# Reading a nanobody interface on a PilZ domain protein

The target is a PilZ domain-containing protein from Sphingomonas. Its site combines loops, part of a strand and a helix, mixing hydrophobic side chains with arginines and histidines.

Target sequence: MSVQPIDAHEQRANLRLTLHAEGRLSEPYAGQHGIELLDISSTGARISTYRRFHTGQTLYLTVDQLRSIKCEVRWSRPGEVGVAFERPLHVAILEHLAAAHRT

Starting nanobody: DVQLVESGGGLVQPGGSLRLSCAASGFTFSLLTMGWFRQAPGKEREFIGAIFKRGGSTYYAVSEKGRFTISRDNSKNTLYLQMNSLRPEDTAVYYCAATRELPFGGDEDDFDYWGQGTLVTVSS

Structure prediction before any mutation:
Amino acid sequence: MSVQPIDAHEQRANLRLTLHAEGRLSEPYAGQHGIELLDISSTGARISTYRRFHTGQTLYLTVDQLRSIKCEVRWSRPGEVGVAFERPLHVAILEHLAAAHRT
Amino acid sequence: DVQLVESGGGLVQPGGSLRLSCAASGFTFSLLTMGWFRQAPGKEREFIGAIFKRGGSTYYAVSEKGRFTISRDNSKNTLYLQMNSLRPEDTAVYYCAATRELPFGGDEDDFDYWGQGTLVTVSS
Repeated sequence: MSVQPIDAHEQRANLRLTLHAEGRLSEPYAGQHGIELLDISSTGARISTYRRFHTGQTLYLTVDQLRSIKCEVRWSRPGEVGVAFERPLHVAILEHLAAAHRT
Repeated sequence: DVQLVESGGGLVQPGGSLRLSCAASGFTFSLLTMGWFRQAPGKEREFIGAIFKRGGSTYYAVSEKGRFTISRDNSKNTLYLQMNSLRPEDTAVYYCAATRELPFGGDEDDFDYWGQGTLVTVSS
């Protein structure tokens, strides 16, 4: 975490991290499905999955040790779904996830 | 299960400093992400800041003006809150909180375990 003025590398609105992380998508009152997280920002994520979903559908995303994230489907296309988080993920959490996935 | 006990609260004059401690037991301390909250009389509980598990970095509520510092000592299973330049508005019950998971930010629902609180009174 930086005590400096906003750093151009990390503190921009809607910072988006490219990841290749395994996770799960859960539908309310339905099963879980394995997925690959492609990128993540404070407001949403892009996910690789063989499943199709409807715009507006509620899903729960689980990645790494992060608490289950309530999401809404923004778009779905073959092999890929874009979701928006119900509430923003703090930038410090994004930075922590980025550090955990650095080889 | 995880138990948290705050200490170090008390009466302090404006402009003074105080360090709060939170002793944790019942789980591997270094694997807890921990935070501090406070509740002033008649107000809702307010997030101060948090520190990630292991020897992780800290983050603070946007409203914090740099007077408070969170740290941890994993060898003593203890979380700290250093409070400087205290004002009467800082009078509140201060709560230690913890979670085994990564939180979203600073919501009460991000933290699973809570202490009973320690009272800090700043009086002129």

The site spans target residues Q65 to I69 and much of R87 to L97, and the nanobody meets it with its CDR2 and CDR3 loops. Numbering runs sequentially along each chain, without an antibody scheme. All structures and outcomes here are computed predictions, not measurements. Each round edits the best nanobody so far, called the reference, and is compared with it.

## Round 1: S57W and L102D

In the binder's CDR2, S57 has no steady target contact. L102, in CDR3, rests against target Q65, L66 and H96 and pairs its backbone with those of Q65 and R67.

The variant ranks worse and is dropped. It cannot be placed reliably on the target, plausibly because aspartate puts a charge where leucine supplies hydrophobic packing, though S57W may contribute.

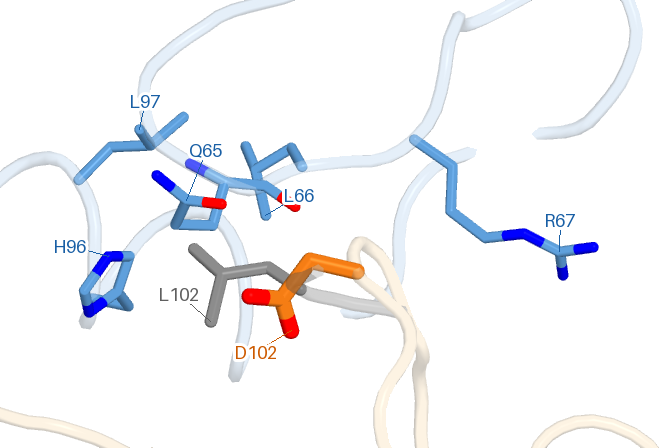
L102D near target Q65, L66, R67 and H96, with the old side chain gray, the new one orange and target residues blue. These views use one predicted model apiece and draw its polar contacts as dashes; some don't hold up in repeat predictions, and the text doesn't count them.

## Round 2: K53R and T58P

Binder K53 hydrogen-bonds to target Q65, while T58 makes no lasting contact.

This pair ranks worse, with an uncertain pose, so the start remains the reference. Arginine keeps lysine's charge, which makes proline the likelier culprit: it may distort the CDR2 backbone.

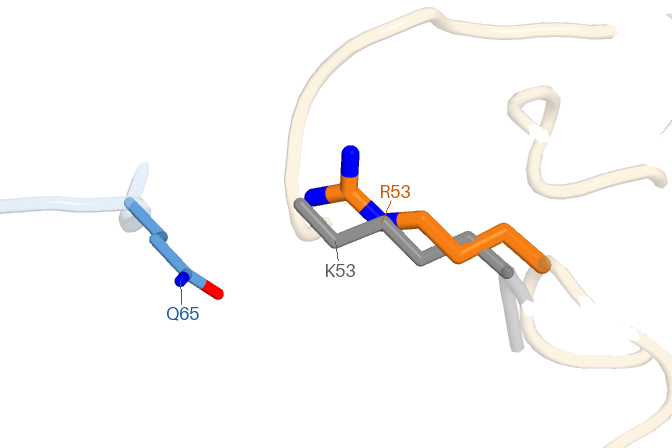
K53R beside target Q65.

## Round 3: L102D and D110K

Binder L102 lies against target Q65, L66 and H96. The binder's D110 forms a salt bridge with target R87 and a backbone hydrogen bond to R67.

The result ranks worse and is set aside. No dependable complex emerges. Lysine may repel the arginines, adding to any cost of losing the leucine.

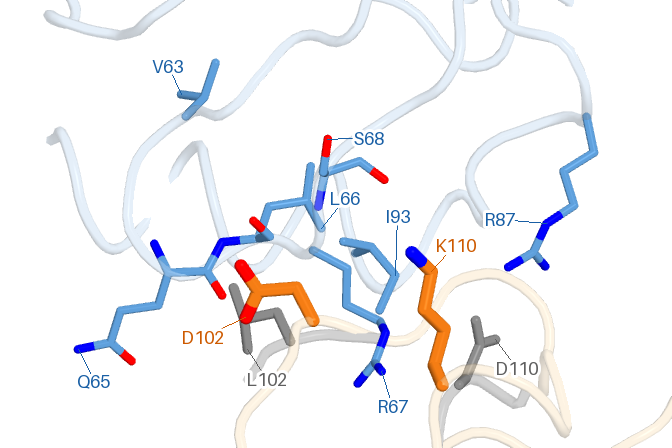
L102D and D110K, overlaid on the reference pose, near target L66, R67 and R87.

## Round 4: F52W, T58W and L102D

Binder F52 leans on A92, I93 and H96 of the target helix. T58 has no stable partner, and L102 sits between target L66 and H96.

Together the edits rank worse, and none is kept. The pose is unresolved. Every variant with L102D has lost ground, which casts suspicion on it without isolating it.

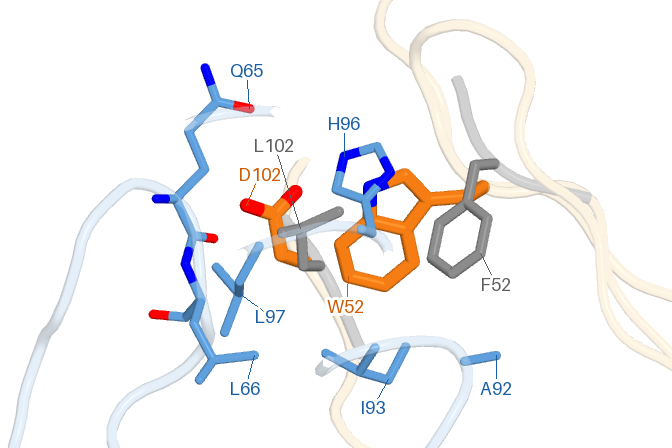
L102D and F52W, overlaid on the reference pose, near target L66, A92, I93 and H96.

## Round 5: Y59R, F104D and D112K

Binder Y59 covers target H90, A92 and I93. F104 nestles among target L66, R67, I69, R87 and L89, its backbone bonded to that of H90. D112 forms a salt bridge with target R67.

The design ranks worse, leaving the reference unchanged. Its placement is unclear. Charging two aromatic contact positions and reversing a charge beside R67 could each be costly.

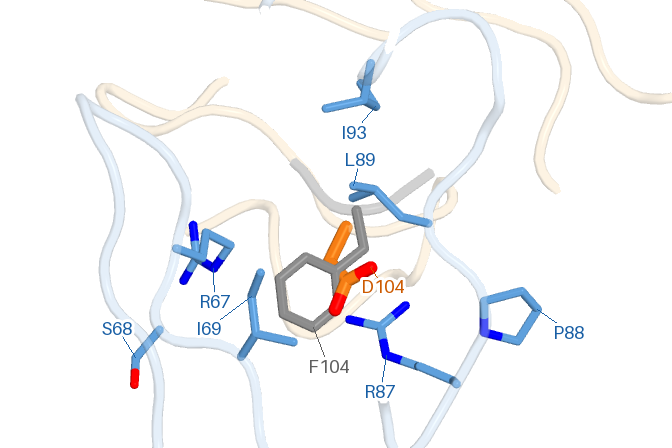
F104D, overlaid on the reference pose, among target R67, I69, R87 and L89.

## Round 6: R54G and F104L

Binder R54 has no consistent contact, whereas F104 occupies the pocket lined by target L66, R67, I69, R87 and L89.

This variant ranks better and becomes the reference. L104 keeps the backbone bond to H90 and the pocket contacts apart from R87, while G54 gains no partner. Leucine may fit more comfortably, or removing a positive charge may suit this arginine-bearing site.

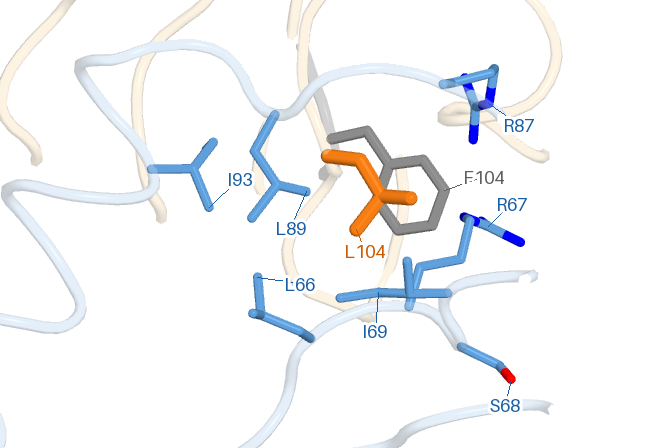
F104L among target L66, R67, I69 and L89.

## Round 7: D107I, D110E and D112S

All three binder aspartates form salt bridges: D107 and D110 with target R87, and D112 with target R67.

The combination ranks far worse and is discarded. No trustworthy pose remains. Removing two negative charges probably leaves the arginines poorly matched, and the longer glutamate may not compensate.

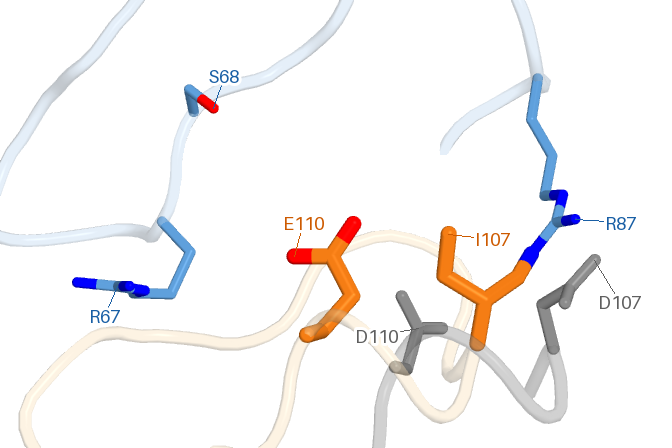
D110E and D107I near target R67, S68 and R87.

## Round 8: T99W and D109E

Binder T99 hydrogen-bonds to target R67, and D109 only grazes target R67 and R87.

These edits rank far worse, so the reference stands. The new contacts cannot be read, but tryptophan lacks threonine's hydroxyl and may crowd the space where R67 sits.

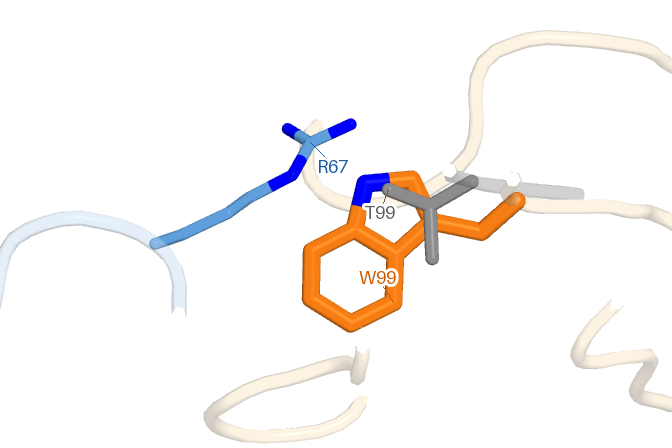
T99W beside target R67.

## Round 9: Y59F, E101R and L104V

Binder Y59 contacts target H90, A92 and I93. E101 forms a salt bridge with target R67, and L104 fills the pocket.

Ranking far worse, the variant is rejected. It settles into no clear position. Charge reversal next to R67 is a likely cause, although the shorter valine and the missing tyrosine hydroxyl could also matter.

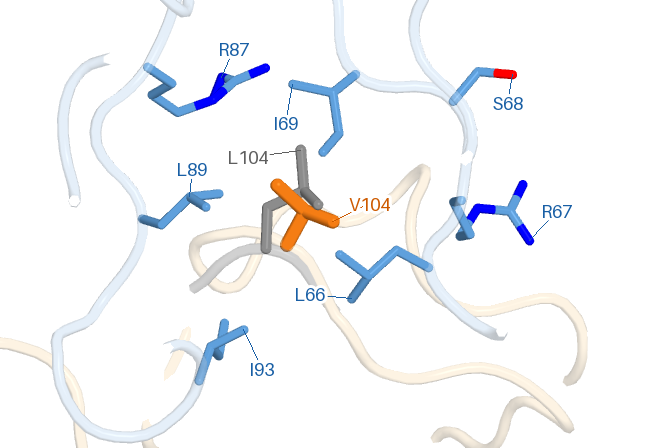
L104V among target L66, R67, I69 and L89.

## Round 10: K53R and L104F

Binder K53 hydrogen-bonds to target Q65. L104, which touches target L66, R67, I69 and L89, reverts to phenylalanine.

The pair ranks worse and is not carried forward. R53 keeps the hydrogen bond and also presses against Q65, F104 reaches target R87 again, and binder P103 gains contact with target I93. These added contacts do not explain the decline. The result agrees with round 6 in suggesting a preference for leucine at 104, though neither round tests it alone.

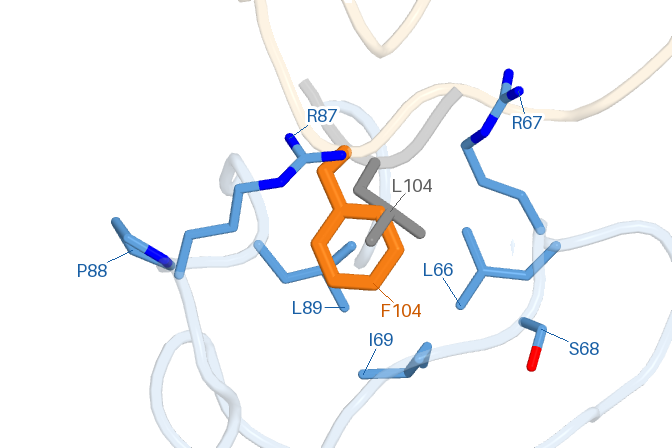
L104F among target L66, I69, R87 and L89.

## Round 11: L104F, G105V and F111G

Next to the binder's pocket residue L104, G105 brushes target H90 and I93. Binder F111 has only marginal contact with target R67.

This set ranks far worse and is dropped. The pose is indeterminate. Valine may restrict a turn that glycine permits, and losing F111 may remove internal support for CDR3.

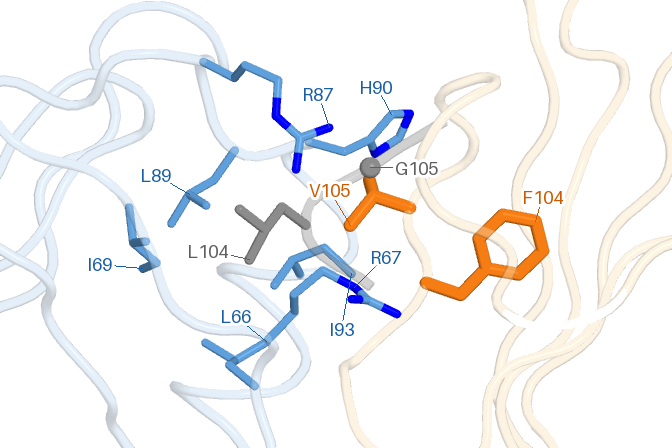
L104F and G105V, overlaid on the reference pose, near target I69, L89, H90 and I93.

## Round 12: F52S, G105A and D109E

In the reference, binder F52 rests on target I93 and H96. G105 skims target H90 and I93, and D109 lightly touches both target arginines.

The outcome ranks far worse, and the reference holds. With no reliable complex to inspect, lost aromatic packing on the helix is one reasonable guess, and crowding at 105 is another.

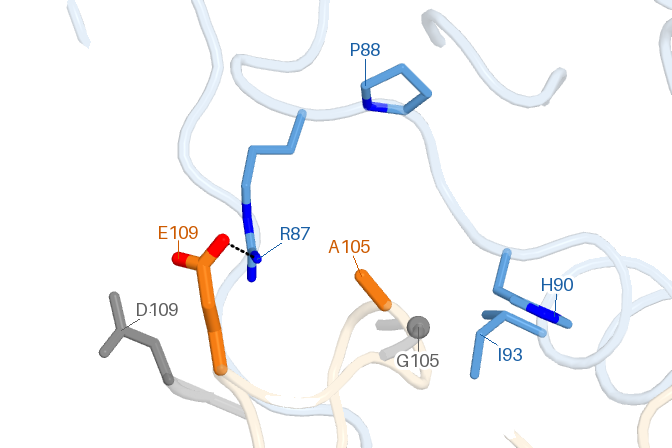
G105A and D109E near target R87, P88, H90 and I93.

## Round 13: L104I, G105F and F111Y

Binder L104 sits in the pocket, G105 lies at the edge of target H90 and I93, and F111 scarcely reaches target R67.

The design ranks far worse and is set aside, its placement uncertain. Isoleucine branches closer to the backbone than leucine and may fit poorly. Valine, alanine and phenylalanine at 105 have now all accompanied large drops, suggesting that the loop needs glycine there, although other edits were always present.

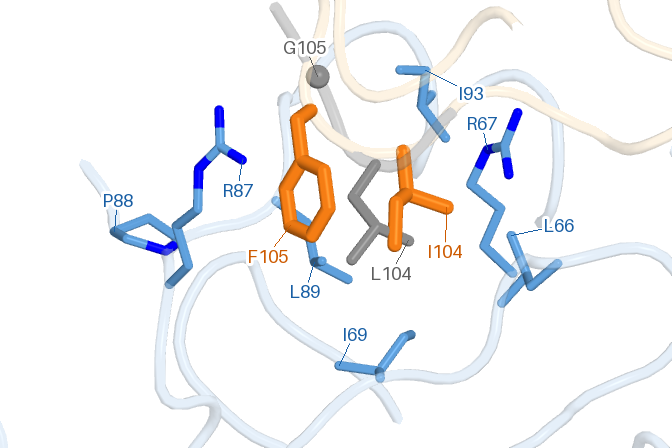
L104I and G105F near target L66, I69, L89 and I93.

## Round 14: K53Y and D109R

Binder K53 donates a hydrogen bond to target Q65, while D109 sits at the fringe of target R67 and R87.

The pair ranks better and becomes the new reference. Y53 switches partners, lying against target H96 and hydrogen-bonding to it. R109 lies against target R87 despite their like charges. The tyrosine's hold on the helix may outweigh that repulsion, but the two effects are not separated.

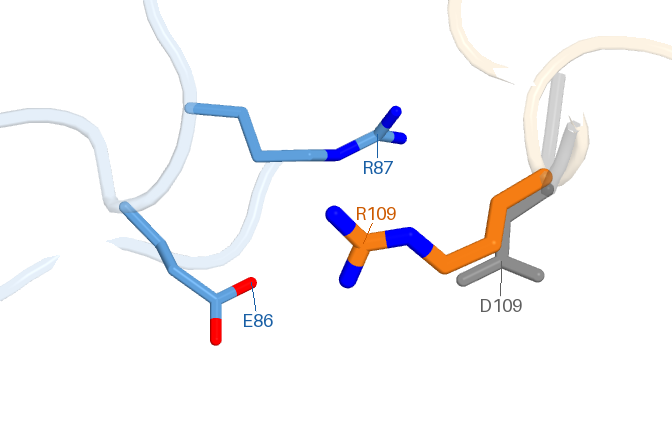
D109R near target E86 and R87.

## Round 15: R100K, D107Y and R109D

Binder R100 has no persistent target contact. D107 and R109 both touch target R87, the first as a salt-bridge partner and the second as a like charge.

This variant ranks better, and all three edits carry forward. Y107 lies along R87 and hydrogen-bonds to the backbone of target P88. The restored D109 forms a salt bridge with R87 and a backbone hydrogen bond to target R67, while K100 stays unengaged. Binder D110 loses its salt bridge to R87, and L104 loses a contact it has with R87 in the round 14 design.

The gain may come from dividing the work, with D109 matching the arginine's charge and tyrosine adding packing and a hydrogen bond.

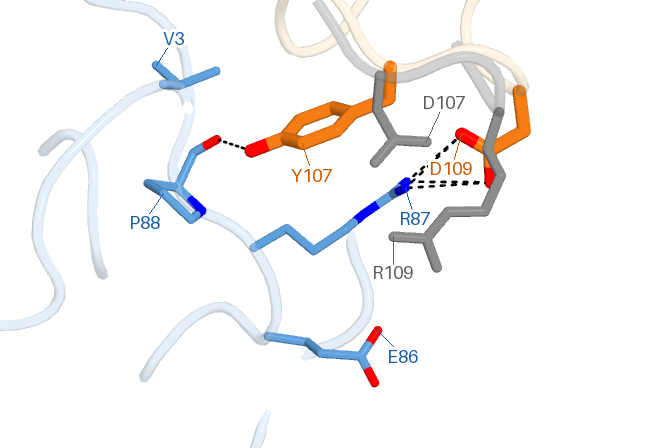
R109D and D107Y near target E86, R87 and P88.

## Round 16: Y59A, Y107R and D110E

Binder Y59 covers target H90, A92 and I93. Y107 engages target R87 and P88, and D110 touches target R67 and bonds to it through the backbone.

The edits rank far worse and are discarded. No convincing pose results. Alanine probably leaves part of the helix uncovered, and arginine at 107 may repel R87.

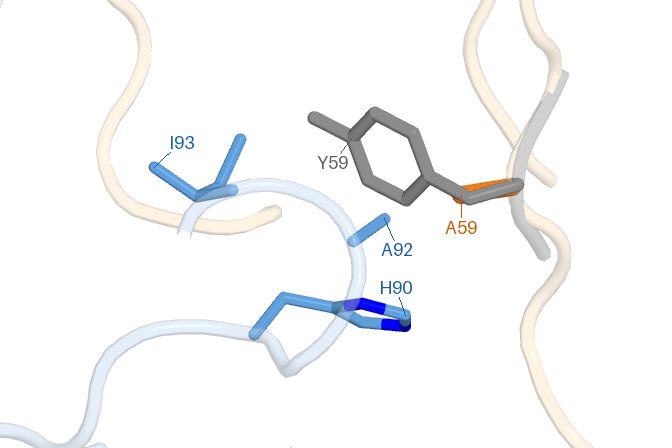
Y59A, overlaid on the reference pose, near target H90, A92 and I93.

## The best design

The round 15 design is the best overall. It ranks far better than the start, and its interface is predicted with moderate confidence. It carries K53Y, R54G, R100K, F104L and D107Y, with position 109 back at aspartate.

Final nanobody: DVQLVESGGGLVQPGGSLRLSCAASGFTFSLLTMGWFRQAPGKEREFIGAIFYGGGSTYYAVSEKGRFTISRDNSKNTLYLQMNSLRPEDTAVYYCAATKELPLGGYEDDFDYWGQGTLVTVSS

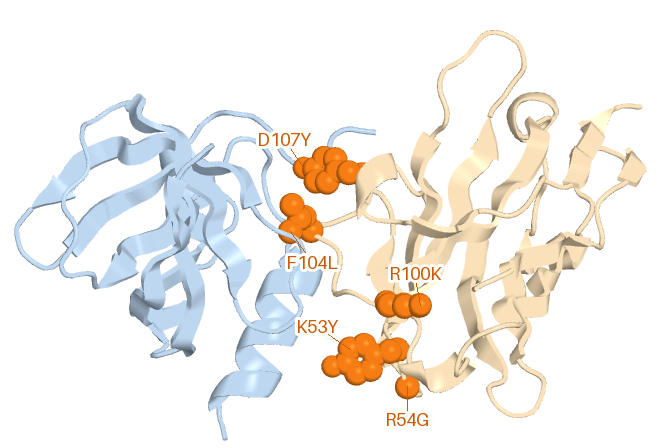
The whole final complex, with the target pale blue, the binder pale orange and side chains that differ from the start as orange spheres.

## What this target wants from a binder

The predictions favor a hydrophobic center in CDR3. Binder L102 lies against target L66 and H96, L104 enters the pocket by L66, I69 and L89, and both pair their backbones with the target's. Glycine appears preferred at neighboring position 105.

Around the target arginines, they favor acidic and small polar side chains. Binder T99, E101, D110 and D112 surround R67, while D109 and the ring of Y107 share R87. On the helix they favor aromatics: binder F52, Y53 and Y59 cover target A92, I93 and H96, and the backbone of framework Y60 bonds to nearby target H90.

The predictions disfavor charges at binder positions 102 and 104, bulk at 99 and 105, small replacements at 52 and 59, and removing or reversing the charges that face target R67. Because every round combines edits, each of these single-position preferences remains an inference.